The target is a polyketide cyclase from Actinoalloteichus.

Target sequence: MSLDGNADRIERDILIEAPPRVVGDLVSEPGWWINGGEITPHEIQADGDARVLVRDPEHGVFAVETVDSRPHEYIAFRWYGGPSEAGRVAALGPGNSTLVEFLLRPVGTSSVRLRVVESGFAELDETALLRRRMLDDNTEGWRQELAALHRHVGRTAR

Starting minibinder sequence: MDVSEEEFEELLEKMEAVKEEYERENGRKVRASLRFRGLYYYALLYDENGEAVDVQEIARRRYAR

The two are predicted to dock like this:
């Protein structure tokens, strides 16, 4: 029996000293986390009602589907239908994508607590070994991306 | 679209290298498969029973031009 066998999600919180609306606008952009460690604008191309193609100059094109959007409170996306598999999946769902959720809780008028949750690794159509490695890689990825977001809003909020 | 074929061949070479090293170090035959997930390419190695026995990150995705 493994203590790690029950883990299926990544969860991190960060307090960001920037107005909640500024942070909310940023995290509402589909695929904002797809970069090389610095927040950069993306070209976004519509690909249906809720899905867009996000073009990152370093990593290429990603399909990102908005699952729920309550601006400045809660935003949810699905991703992982990468361009090398483009045209193979009509919709993003369990098995071919993970769910990424951003929750925002204002702290006064000048700060916001941002929580990211990525889940659904156990439901991916991959071997257990790869699912575990993806979870580990993305755990480190979210640490880096939340730090990048914090640095970014600190520069632009001033 | 023009760069992806060359990149794919390079990925296959890296995947084969992972397979060959595993077989040399472990004295057993494996089958290799290439997977793209998130920002990375992975080489997955399977034993004769079809069970995954190793995974190696072999490249970060590049969309160069």
């Amino acid at each position: 029996m493994s203590l790690d066998g029950n883990a299926d999600r990544i969860e991190r919180d960060i307090l960001i000293e920037a107005p909640p609306r500024v942070v909310g606008d940023l995290v509402s952009e589909p695929g904002w986390w797809i970069n090389g460690g610095e927040i950069t604008p993306h070209e976004i191309q519509a690909d249906g009602d809720a899905r867009v193609l996000v073009r990152d100059p370093e990593h290429g094109v990603f399909a990102v589907e908005t699952v729920d959007s309550r601006p400045h409170e809660y935003i949810a996306f699905r991703w992982y239908g990468g361009p090398s598999e483009a045209g193979r999946v009509a919709a993003l769902g369990p098995g071919n994508s993970t769910l990424v959720e951003f929750l925002l809780r204002p702290v006064g008028t000048s700060s916001v607590r941002l929580r990211v949750v990525e889940s659904g690794f156990a439901e991916l159509d991959e071997t257990a070994l790869l699912r575990r490695r993806m979870l580990d890689d993305n755990t480190e990825g979210w640490r880096q991306e939340l730090a990048a977001l914090h640095r970014h809003v600190g520069r632009t909020a001033r | 679209m023009d760069v992806s074929e060359e990149e794919f061949e390079e990925l296959l070479e890296k995947m084969e290298a992972v397979k060959e090293e595993y077989e040399r170090e472990n004295g057993r035959k494996v089958r290799a498969s290439l997977r793209f997930r998130g920002l990375y390419y992975y080489a997955l190695l399977y034993d004769e029973n079809g069970e995954a026995v190793d995974v190696q990150e072999i490249a970060r995705r590049r969309y160069a031009r």

All structures and effects on binding are computed, not measured, and reflect how a structure prediction model judges the interface.

Problem: V55L lengthens a hydrophobic side chain on the binder's third strand. How does the variant fare?

Solution: It ranks lower, and the starting design stays the parent. Binder V55 rests against L129 and R133 on a target helix, whereas the leucine variant cannot be placed reliably. Leucine may fit this spot poorly, or support the strand less well than valine.

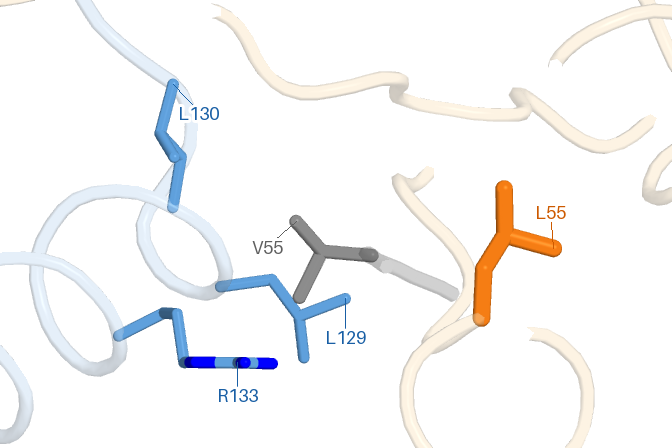
V55L laid onto the parent's pose, with the old side chain gray, the new one orange and target L129, L130 and R133 blue. Each close-up shows one of several predicted models, with close polar atoms joined by dashes; the discussion ignores those that don't recur across predictions.

Problem: What does Y63R do in the loop at the binder's C-terminus?

Solution: The ranking is about the same, so tyrosine stays. Y63 makes a backbone hydrogen bond with target E58 and lies against H59 and G60, while arginine only grazes E58. The contacts do not explain why this loss is tolerated.

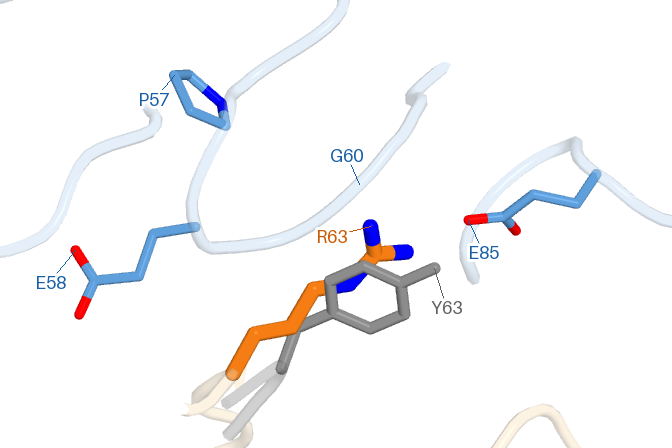
Y63R near target P57, E58, G60 and E85, with the old binder laid onto the new pose.

Problem: R37E reverses a charge on the binder's first strand. What follows?

Solution: The calculation disfavors it, and it is dropped. R37 forms salt bridges with target E85 and E126 and packs against Y80 and M134. With glutamate, no dependable pose emerges, plausibly because the target's acidic side chains now repel this position.

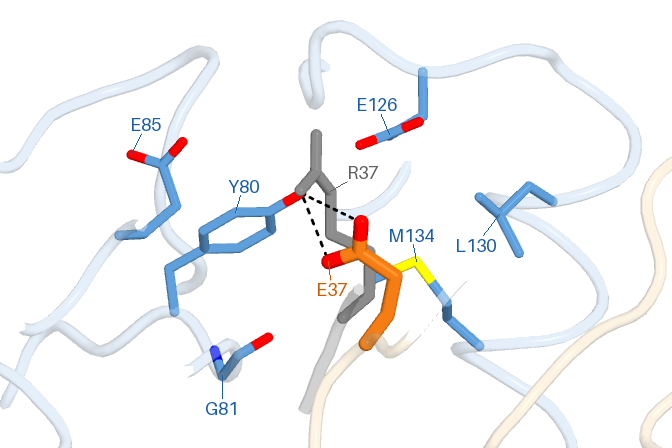
R37E with target Y80, E85, E126 and M134.

Problem: Does adding a carbon on the binder's third strand with V53I matter?

Solution: Predicted affinity is essentially unchanged, and valine is kept. Either side chain only brushes target L129, suggesting that this position is peripheral.

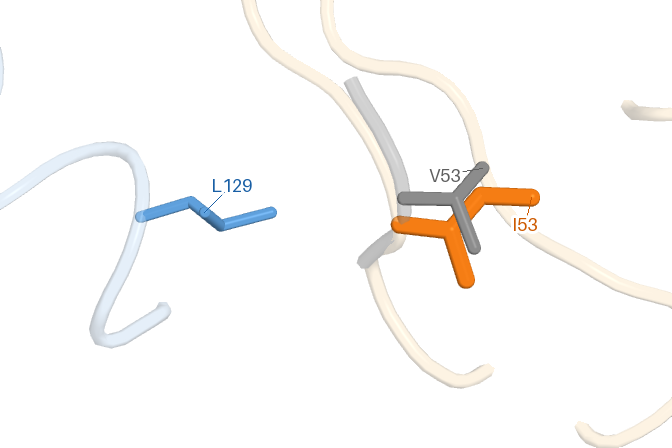
V53I beside target L129.

Problem: E57R turns an acid into a base on the same strand. How does the calculation respond?

Solution: The modelled interaction gets stronger, and this variant becomes the parent. E57 pairs with target R133 but sits close to the negative D137. Arginine reverses the arrangement, packing against D137 and forming a salt bridge with it while lying near the positive R133. Each version has a like-charged neighbor, so D137 appears to be the more useful partner.

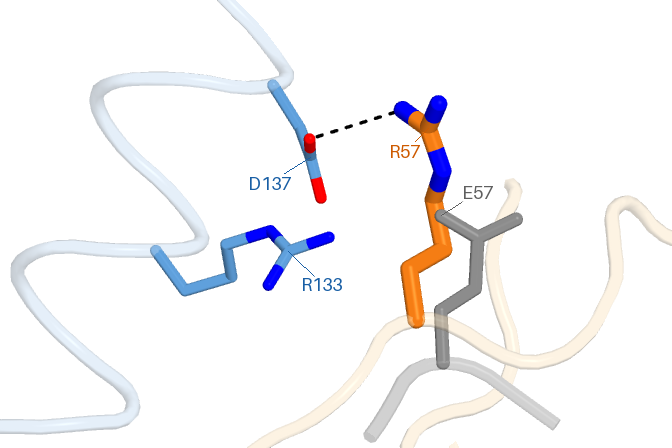
E57R with target R133 and D137.

Problem: What happens when D2N removes a charge near the binder's N-terminus?

Solution: The mutation is expected to reduce affinity and is not kept. D2 lies near target E85, another acid, and asparagine makes no lasting target contact. Removing a repulsion would ordinarily help, so the contacts leave this result unexplained.

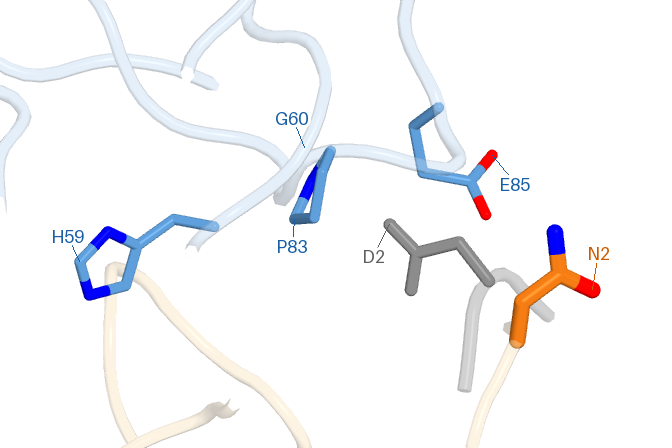
D2N with target H59, G60, P83 and E85.

Problem: V55I enlarges the binder's valine while keeping its beta branch. Where does it rank?

Solution: Lower than the parent, which stays. In this parent, V55 contacts target L129, L130 and R133, and its backbone hydrogen-bonds to R133. Isoleucine keeps the packing but loses that bond, while binder Y42 loses contact with target M134 and binder L44 with target L130. The extra bulk may nudge the sheet away from the helix.

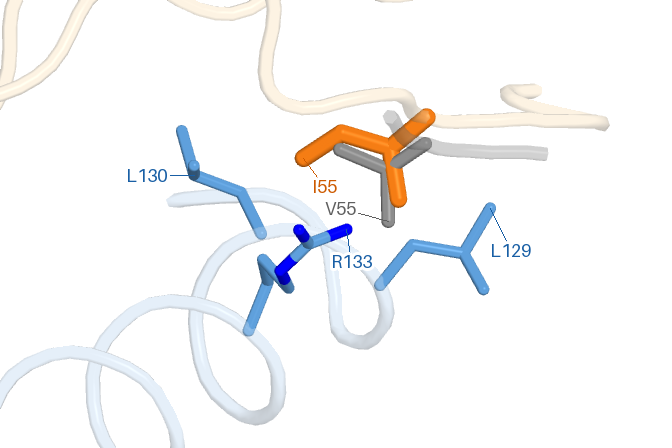
V55I against target L129, L130 and R133.

Problem: How about V55T, which keeps valine's shape but swaps a methyl for a hydroxyl?

Solution: The modelled interaction gets weaker, so valine remains. Threonine preserves the packing against target L129, L130 and R133, as well as the backbone hydrogen bond. The cost may come from placing a polar group against leucines. Taken with V55L and V55I, this suggests that both size and hydrophobicity matter here.

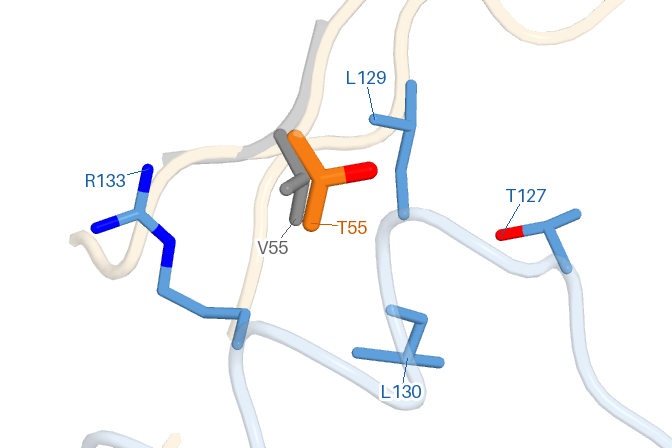
V55T with target T127, L129, L130 and R133.

Problem: A52V puts a larger side chain in a binder loop. What is the effect?

Solution: The calculation is indifferent, and alanine stays. Both residues sit against target T127, and the added methyls find no new partner.

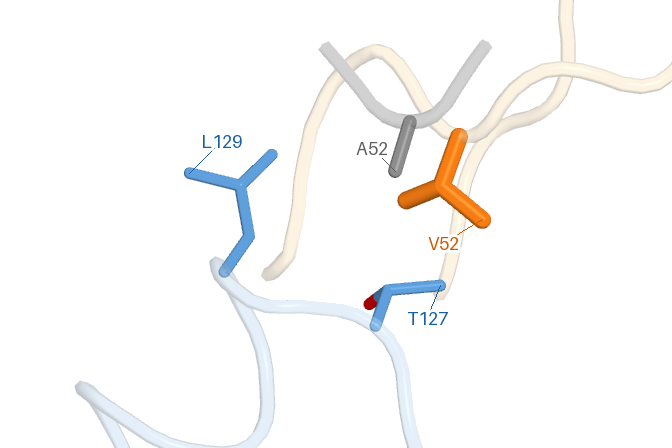
A52V beside target T127 and L129.

Problem: F36W enlarges an aromatic side chain on the binder's first strand. How does it compare?

Solution: It ranks about level with the parent and is not adopted. In this parent, F36 touches target P83. Tryptophan also reaches F62 and G82, but covering more surface brings no predicted benefit.

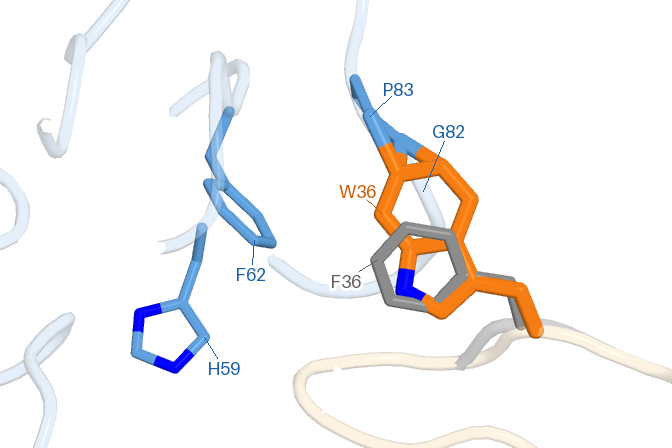
F36W with target H59, F62, G82 and P83.

Problem: What comes of M1R, at the binder's first residue?

Solution: Little changes in the modelled interaction, and methionine is retained. M1 only skims target E85, and arginine settles on no target residue, so the possible salt bridge does not materialize.

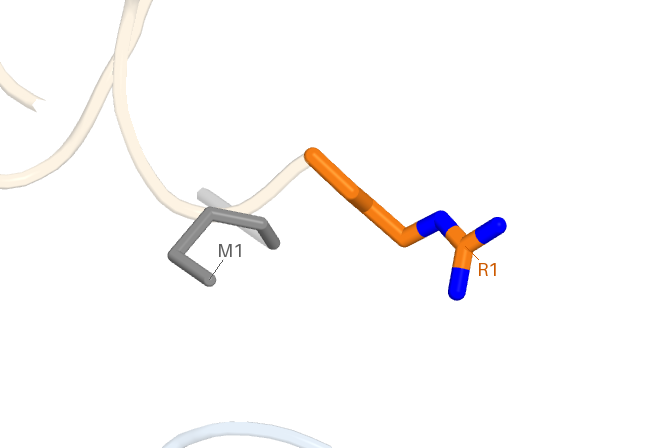
M1R, with no target residue close enough to be drawn.

Problem: L44G removes a side chain from the binder's second strand. How is it judged?

Solution: It is strongly disfavored by the calculation and is discarded. L44 leans on target L130, and the glycine variant has no trustworthy pose. Besides removing that contact, glycine is a poor strand former and may loosen the sheet that presents the other interface residues.

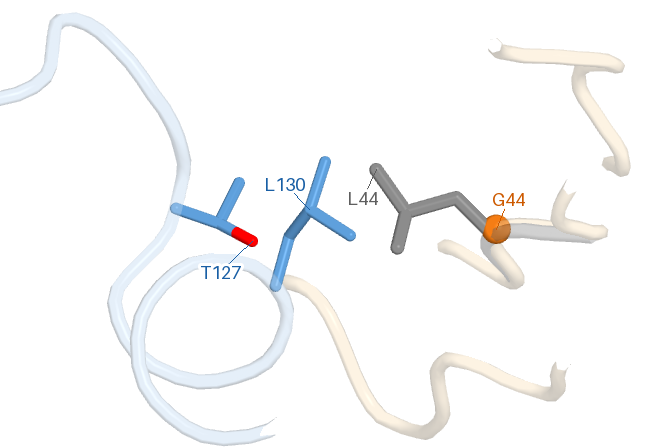
L44G laid onto the parent's pose, near target T127 and L130.

Problem: G38N adds a side chain in the loop after the binder's first strand. What results?

Solution: It is expected to enhance affinity, and the variant becomes the parent. Asparagine keeps glycine's backbone-to-backbone hydrogen bond with target G81 and adds packing against target W79. Binder F36 also gains contact with target G81. The new side chain seems to fill unused space without disturbing the backbone pairing.

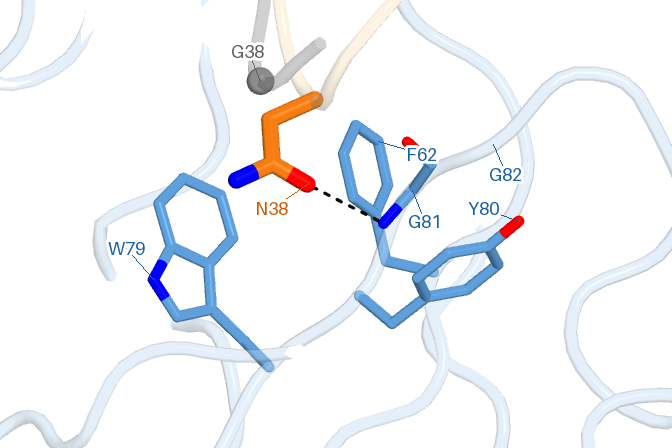
G38N with target F62, W79, Y80, G81 and G82.

Problem: N38I makes that same binder position hydrophobic. How does this variant do?

Solution: It ranks far lower, so asparagine stays. N38 engages target W79 and G81, but with isoleucine the model finds no convincing placement. Glycine and asparagine both adopt turn conformations that beta-branched residues resist, so loop geometry is a likely cause.

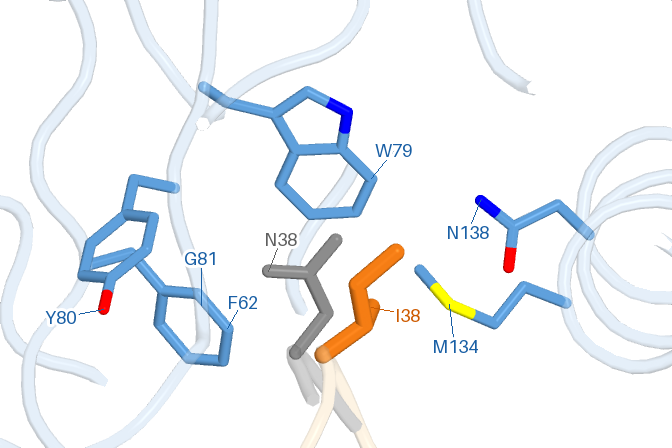
N38I among target F62, W79, G81, M134 and N138.

Problem: F36E trades a ring for an acid on the binder's first strand. What is predicted?

Solution: The calculation favors it, making this variant the parent. F36 lies along target G81, G82 and P83, while glutamate touches only P83. Binder R61 now packs against target F62 and hydrogen-bonds to the backbone of target G82, although binder L44 and V55 lose contact with target L130. The benefit may therefore be indirect, coming from a better seat for R61.

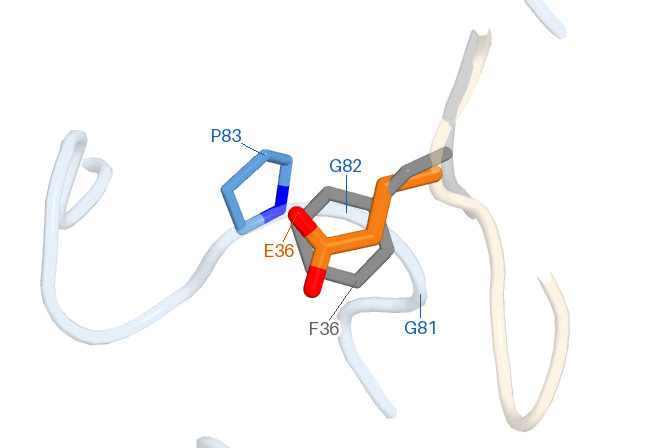
F36E beside target G81, G82 and P83.

Problem: What if E36H places an imidazole ring there?

Solution: Predicted binding weakens, and glutamate is kept. Histidine makes only glancing contact with target G81, G82 and P83, where glutamate packs against P83. Binder L44 regains target L130, but binder R61 loses its hydrogen bond to target G82, supporting the idea that this bond matters.

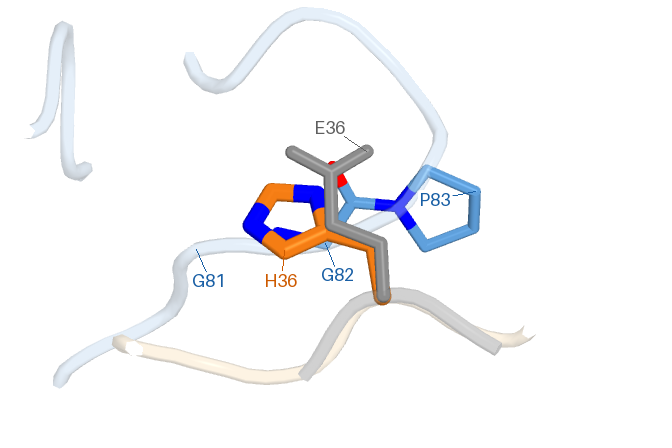
E36H with target G81, G82 and P83.

Problem: R37W replaces a positive charge on the binder's first strand with a large aromatic. How does it rank?

Solution: Far below the parent, so arginine remains. In this parent, R37 forms a salt bridge with target E126 and lies against M134. Tryptophan contacts target G81, G82, L124 and M134 but gives up the salt bridge. Binder N38 gains a hydrogen bond to target N138, while binder V55 loses its packing against target R133. As with R37E, losing the positive charge seems costly, and added packing does not compensate.

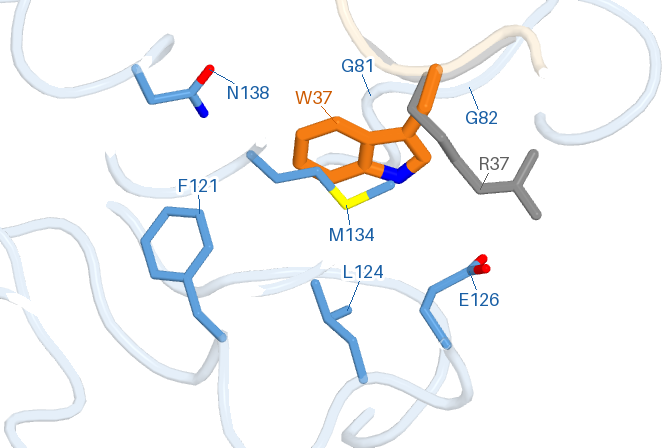
R37W among target G81, G82, L124, E126, M134 and N138.

The best design overall carries F36E/G38N/E57R. It ranks far higher than the start, and its interface is predicted with confidence.

Final sequence: MDVSEEEFEELLEKMEAVKEEYERENGRKVRASLRERNLYYYALLYDENGEAVDVQRIARRRYAR

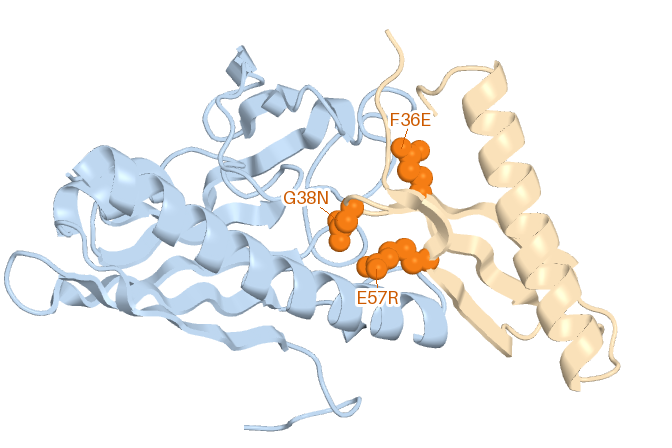
The final complex, with the target pale blue, the binder pale orange and the side chains that differ from the start as orange spheres.

Against this target, the predictions favor positive binder side chains that meet its acids: R37 for target E126 and R57 for target D137. Along the target helix, they favor a small hydrophobic valine at binder position 55, against target L129 and R133. Binder Y40 and Y42 also lie against target D137, with Y42 hydrogen-bonding to it, though no variant tests either tyrosine.

Beside target W79 to P83, the predictions favor asparagine at binder position 38, which touches W79 while its backbone pairs with target G81. At binder position 36 they prefer glutamate to the rings tried, perhaps because it lets binder R61 reach target F62 and G82.

The binder changes they most disfavor are tryptophan at 37, isoleucine at 38 and glycine at 44. They also argue against an acid at 37, a larger or polar residue at 55, and asparagine at 2. The mutations tried at binder positions 1, 52, 53 and 63 make little computed difference.